User: The target is the molybdopterin converting factor small subunit from Parvularcula, and the binder is a 92-residue minibinder.

Target: MHVIFLGKFGDRFGPEAEIETDGLSTVADVMKRFDEDGALTASSTICVLDEEVVKPSAVIFGARELAFLPPVSGG

Starting design: SAAEVEALLAAQRKKIKAFMDLMAPFFAPLILEYNALEAKSKDTAKVEAKLSAAYRVYVRQIRPLSRRERRLQRRLDRLQGKPPSANALNDQ

Predicted structure:
């Protein structure tokens, strides 16, 4: 599965990655794979699965692409 | 040479980042609206559709840039004797 990190997530995780989805069921599971200190899960991260905005509970089976949009902070 | 490919790769990554920065103003107000509605437990369907549409425009433009970045990374890996999956999280 192809993963895209937008904005400041791109600075931290790189703009893109390829992952194996074996053992991963949901968008939240993918977030945990990258999220050692809670940067992806700690705030209002917006998840886009196959070009549709989804909740972290969304199932990833059969999906080709997942993107993470960071929250827009006041500073 | 490996140094030449490293320079091309750095330039390509700067180009990708510049495009991401160019697109950020199109996403920022939609992200703020989404988060405000979520915080109040309000319906987000309209802003989700706008975010999905903005993302489709973005991904169409970023894809050729990402393909070139991956080609350069594979070329650098070969010149440095690295395995083909060095930039992927493929281990369980």
């Amino acid at each position: 599965m192809h993963v895209i990190f937008l904005g400041k997530f791109g600075d931290r995780f790189g703009p893109e990655a390829e992952i194996e989805t074996d053992g991963l069921s949901t968008v939240a599971d993918v977030m945990k794979r990258f999220d050692e200190d809670g940067a992806l899960t700690a705030s209002s991260t917006i998840c886009v699965l196959d070009e549709e905005v989804v909740k972290p509970s969304a199932v990833i089976f059969g999906a080709r692409e997942l993107a993470f949009l960071p929250p827009v902070s006041g500073g | 040479s490996a140094a030449e490919v490293e320079a091309l790769l750095a330039a390509q990554r700067k180009k990708i980042k510049a495009f991401m920065d160019l697109m950020a103003p199109f996403f920022a107000p939609l992200i703020l609206e989404y988060n405000a509605l979520e915080a109040k437990s309000k319906d987000t369907a309209k802003v989700e559709a706008k975010l999905s549409a903005a993302y489709r425009v973005y991904v169409r433009q970023i894809r050729p840039l990402s393909r070139r970045e991956r080609r350069l990374q594979r070329r650098l890996d070969r010149l440095q004797g690295k395995p083909p999956s060095a930039n992927a999280l493929n281990d369980q």

How does this design sit on the target?

Model: All structures and binding outcomes here are computed predictions, not measurements. Two binder helices lie against the target. On the first, Phe27, Ile31 and Tyr34 cover a hydrophobic surface formed by target Leu6, Ile46, Leu69 and Val72. On the second, Tyr55 rests against target Val48, Glu51 and Ala67, while binder Arg56, Arg63 and Arg70 pair with target Glu51, Glu65 and Glu16, respectively.

User: Is the R63E mutant predicted to bind more tightly than the starting design?

Model: No, predicted binding is weaker. Binder Arg63 forms a salt bridge with target Glu65, and a glutamate there probably turns attraction into repulsion. The mutant has no reliable placement on the target, and the starting design remains the current lead.

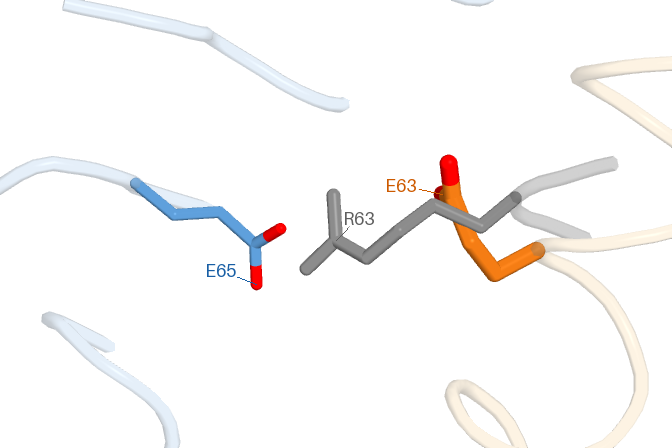
R63E beside target Glu65, with the old side chain gray, the new one orange and the target blue. Each close-up shows one of several predicted models, with close polar atoms joined by dashes; a bond that most other predictions lack is treated as absent in the text.

User: Is the mutant with N35H and E69K predicted to bind more strongly?

Model: Yes, it appears to, and it becomes the current lead. On the first helix, Asn35 rests against target Ser44; histidine keeps that contact, hydrogen-bonds to the serine's backbone and reaches target Ile46. Lys69, on the second helix, only grazes target Pro15, while binder Arg63 gains a salt bridge with target Glu51. The histidine ring may fill its site better, but neither mutation is tested alone.

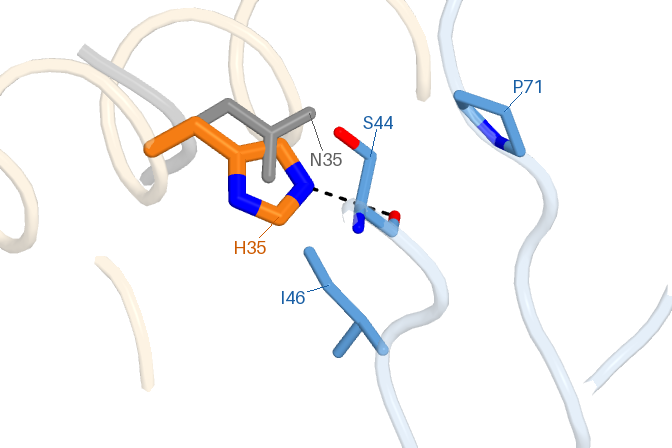
N35H with target Ser44, Ile46 and Pro71.

User: How does S52H compare with the current lead in predicted affinity?

Model: It falls far short. In the lead, Ser52 on the second helix hydrogen-bonds to the backbone of target Glu51. The mutant cannot be placed with confidence, possibly because a ring is too bulky for such a close approach.

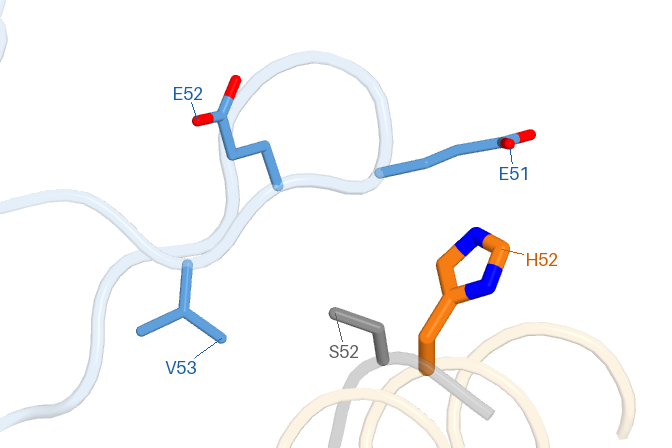
S52H with target Glu51, Glu52 and Val53.

User: Is binding preserved, improved or reduced following F27E and Y58W?

Model: Greatly reduced, the predictions say, with no dependable bound arrangement. Binder Phe27 and Tyr58, one on each helix, touch target Leu69 and Leu6, respectively. A charge beside leucine could be costly, and tryptophan could crowd the site, but their effects cannot be separated.

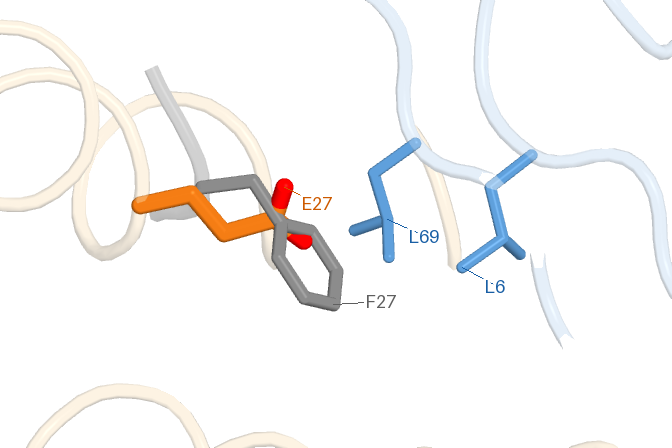
F27E with target Leu6 and Leu69.

User: Does R70F bind more tightly than the current lead?

Model: No, modelled binding is weaker. Phenylalanine lies against target Pro15 and Glu16, but the arginine's salt bridge to Glu16 disappears and the binder shifts. Nonpolar contact apparently does not make up for the charge pair.

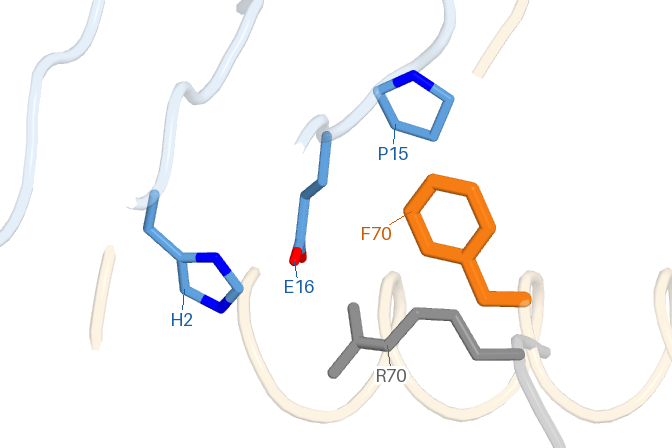
R70F with target His2, Pro15 and Glu16.

User: Is the mutant combining K17R, Y55K, Y58K and V59A predicted to bind more strongly?

Model: No, it is predicted to bind far more weakly, and its position is uncertain. In the lead, Lys17 has no stable target contact and Val59 only marginal ones. Both binder tyrosines touch target Leu6, and Tyr55 also covers target Val48 and Ala67. Putting lysines against this nonpolar patch is a plausible cause, though no mutation is isolated.

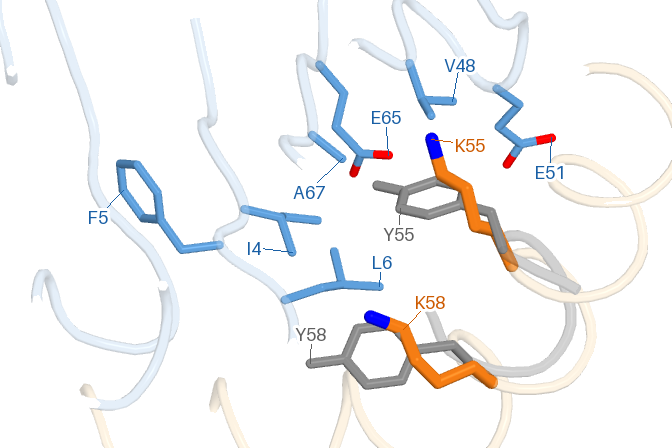
Y55K and Y58K laid onto the earlier design's pose, with target Leu6, Val48, Glu65 and Ala67.

User: How does I31F compare with the current lead?

Model: Its predicted affinity falls far below the lead's, and no convincing complex emerges. Binder Ile31 fits against target Ile46 and Val72. Phenylalanine is also hydrophobic, so size or shape is the likely problem.

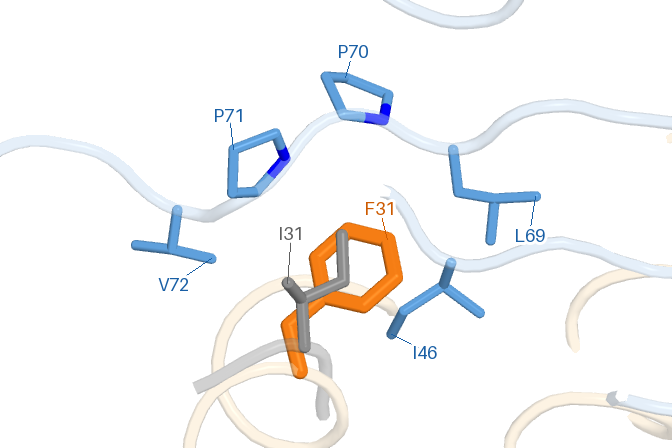
I31F with target Ile46, Leu69 and Val72.

User: Does Y34P preserve, improve or reduce binding?

Model: It sharply reduces predicted binding, leaving no trustworthy pose. Binder Tyr34 covers target Ile46. Proline removes the aromatic ring and, lacking a backbone amide hydrogen, may also distort the first helix.

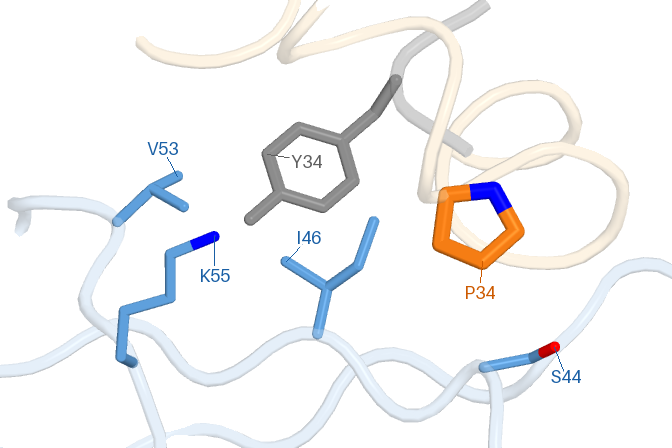
Y34P laid onto the earlier design's pose, with target Ile46, Val53 and Lys55.

User: Does Y55F bind more tightly than the current lead?

Model: No, computed binding is weaker. Phenylalanine keeps the tyrosine's packing and adds target Ile4, but cannot hydrogen-bond to target Glu65. Binder Arg63 also loses its salt bridge with target Glu51. This suggests that the hydroxyl matters even when the ring stays in place.

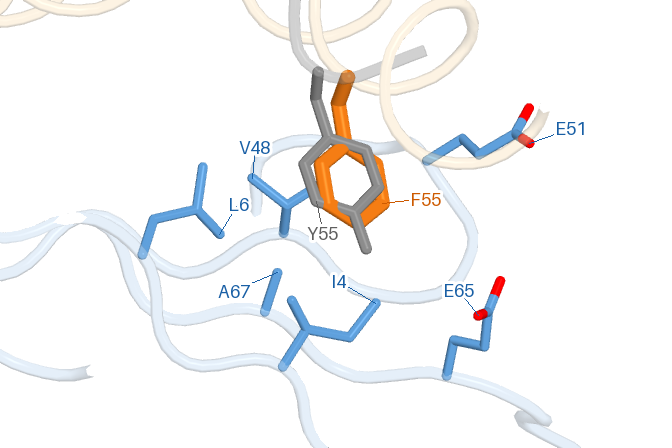
Y55F with target Ile4, Val48, Glu51 and Glu65.

User: Is Y55F together with S66E predicted to bind more strongly?

Model: No, it appears far weaker in the predictions, with no settled placement. Besides losing the tyrosine hydroxyl, it puts an acid on the second helix where Ser66 brushes target Glu16. Since Y55F alone costs less, S66E seems to add harm, perhaps through charge repulsion.

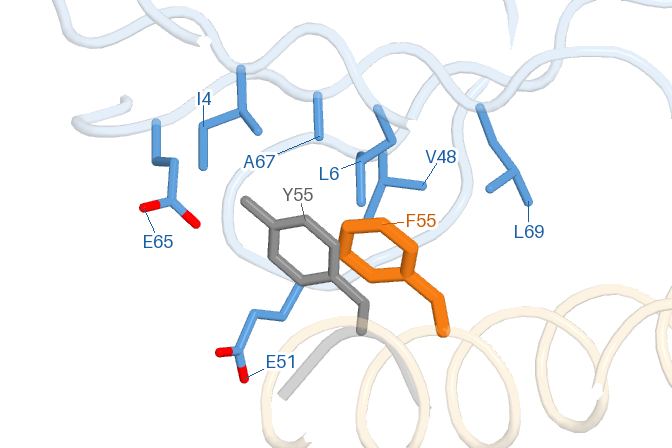
Y55F in the double mutant, with target Leu6, Val48 and Glu65.

User: How does the mutant with M20D, A28D, V59A and R60P compare?

Model: It far outperforms the current lead in predicted affinity, so all four mutations carry forward. On the first helix, Asp20 keeps methionine's contact with target Gly7 and adds a hydrogen bond to its backbone, while Asp28 touches target Val72 as alanine does. On the second, Ala59 remains marginal and position 60 still has no lasting contact. Binder Lys69 gains packing against target Pro15, and binder Tyr55 loses target Leu6. The new hydrogen bond may help, but the contacts do not fully explain so large a gain.

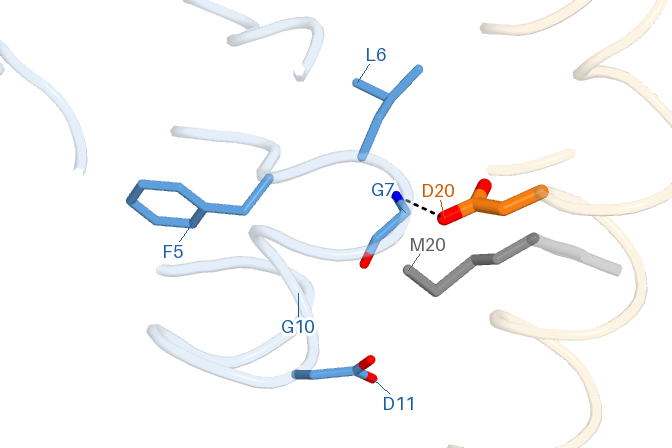
M20D with target Leu6, Gly7 and Asp11.

User: Is binding preserved, improved or reduced following A59W?

Model: Predicted binding is greatly reduced. Alanine only skims target Glu51 and Glu65, whereas tryptophan presses against target Ile4 and Leu6. The binder shifts, gaining contacts with target Lys55 but breaking those between its Asp20 and target Gly7. The large ring probably pries it out of a better arrangement.

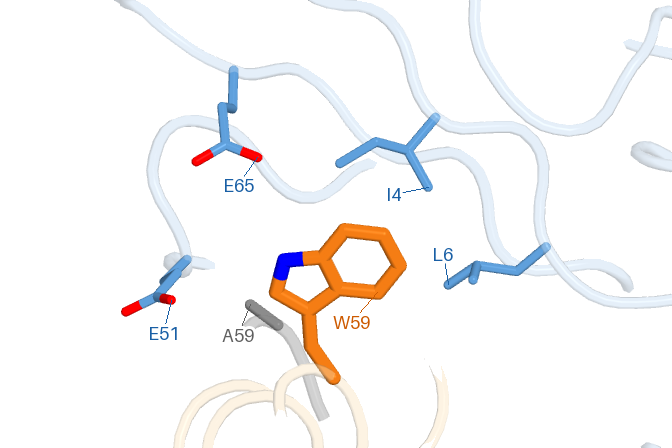
A59W with target Ile4, Leu6, Glu51 and Glu65.

User: Does S66L bind more tightly than the current lead?

Model: Yes, it is predicted to bind much more tightly, and it becomes the current lead. Binder Ser66 touches target Glu16; leucine also reaches target Ile4 and Pro15. Covering those nonpolar side chains seems to outweigh two losses: binder Ile16 leaves target Pro15, and binder Ser52 no longer bonds to target Glu51.

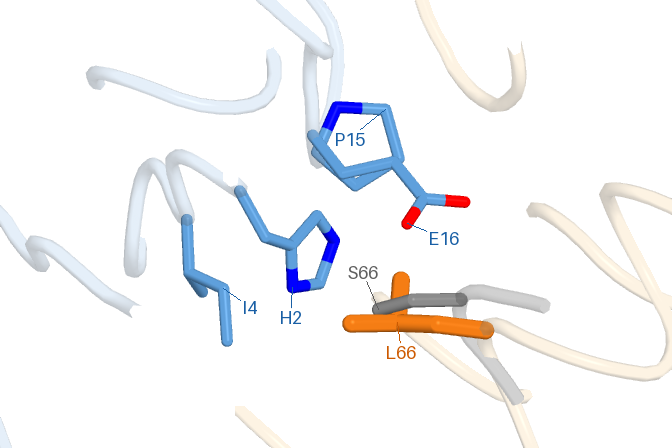
S66L with target Ile4, Pro15 and Glu16.

User: Is the mutant with D20Q, A49K, L51I and A88S predicted to bind more strongly?

Model: No, it is expected to bind more weakly. Binder Gln20 bonds to the backbone of target Phe5 instead of Gly7, and position 51 on the second helix trades target Ile46 for Val53. Binder position 49 has no persistent contact either way, and loop position 88 loses a faint one with target Glu18. Leaving Gly7 may be the cost, though that is not isolated.

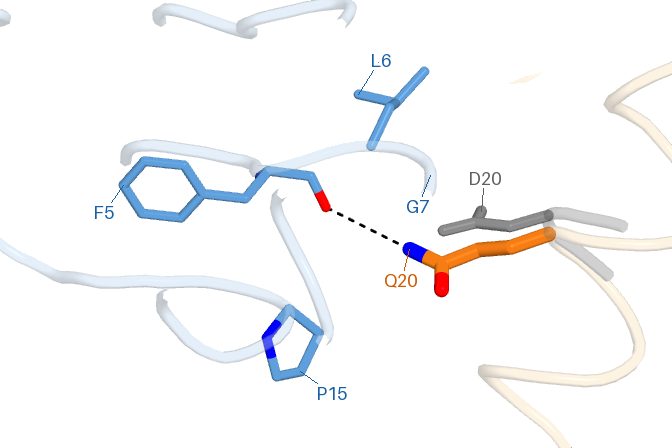
D20Q with target Phe5, Leu6 and Gly7.

User: How does the combination of E48K, Y55Q, R63E and Q92K compare?

Model: It falls far short in predicted affinity, without a credible pose. In the lead, Glu48 pairs with target Lys55 and Arg63 with target Glu51 and Glu65, so both reversals would bring like charges together. Y55Q removes the ring covering target Val48 and Ala67, while the binder's terminal Gln92 has only light contacts to lose. Several mutations may share the blame.

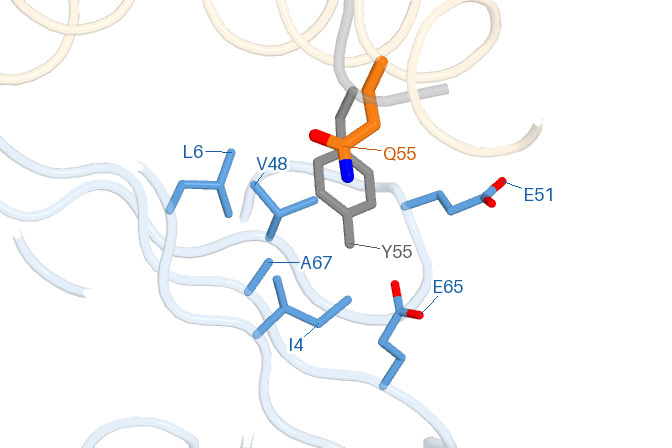
Y55Q laid onto the earlier design's pose, with target Val48, Glu51, Glu65 and Ala67.

User: Does E48A preserve, improve or reduce binding?

Model: It reduces modelled binding. Alanine at this second-helix position still touches target Val53, but the salt bridge to target Lys55 is gone, which likely explains the drop.

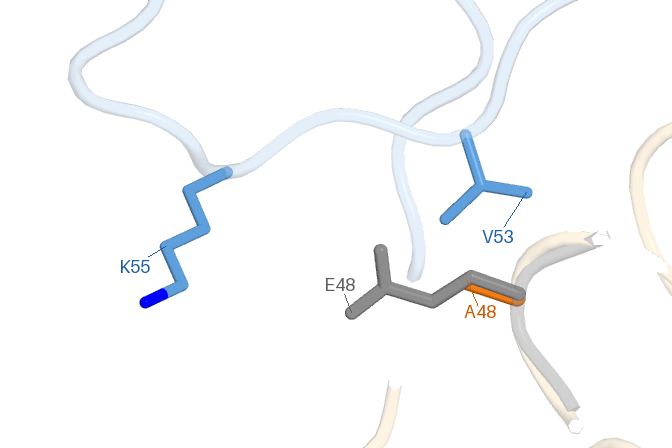
E48A with target Val53 and Lys55.

User: Does the mutant with L51I and A86P bind more tightly?

Model: No, predicted binding is essentially unchanged, so the current lead stays. Binder Ile51 again swaps target Ile46 for Val53, and binder Ile31 picks up target Leu69, apparently an even trade. In the binder's loop, Pro86 grazes target Glu18 just as alanine does.

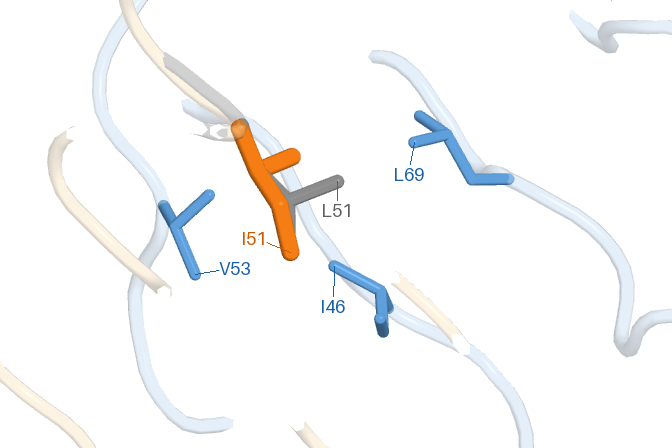
L51I with target Ile46, Val53 and Leu69.

User: Is the mutant with A39K and S85A predicted to bind more strongly?

Model: No, it appears comparable and is not kept. Neither position 39 on the first helix nor position 85 in the loop consistently touches the target, before or after mutation.

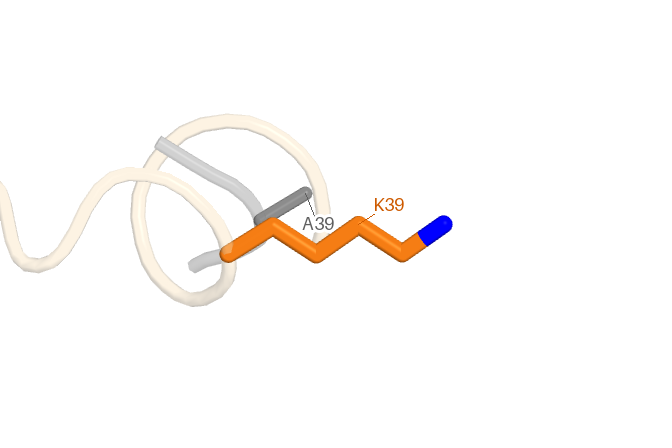
A39K, with no target residue close enough to be drawn.

User: Which design is best overall?

Model: The one carrying M20D, A28D, N35H, V59A, R60P, S66L and E69K. It is predicted to bind far better than the start, with a confidently modelled interface.

Final design: SAAEVEALLAAQRKKIKAFDDLMAPFFDPLILEYHALEAKSKDTAKVEAKLSAAYRVYAPQIRPLLRRKRRLQRRLDRLQGKPPSANALNDQ

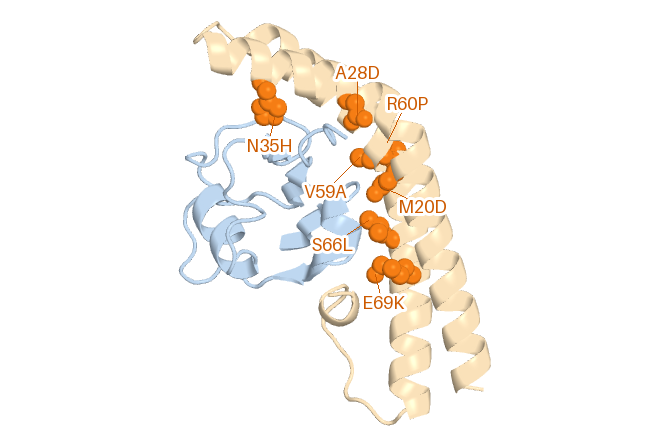
The final complex, with the target pale blue, the binder pale orange and side chains that differ from the start as orange spheres.

User: What does this target want from a binder?

Model: The predictions favor a closely fitted hydrophobic center, with binder Phe27, Ile31, Tyr34 and Tyr58 over target Leu6, Ile46, Leu69 and Val72. Binder position 55 does best with tyrosine, its ring on target Val48 and Ala67 and its hydroxyl at Glu65. Leucine at binder position 66, covering target Ile4 and Pro15, gives the clearest single gain.

Around that center, they favor complementary charges: binder Glu48, Arg63 and Arg70 facing target Lys55, Glu65 and Glu16, respectively. Binder Asp20 and His35 add hydrogen bonds to the target backbone, though each arrives alongside other mutations. The predictions argue against bulky rings at binder positions 31, 52 and 59, proline at 34, charges in place of the central aromatics, and removing or reversing those salt bridges.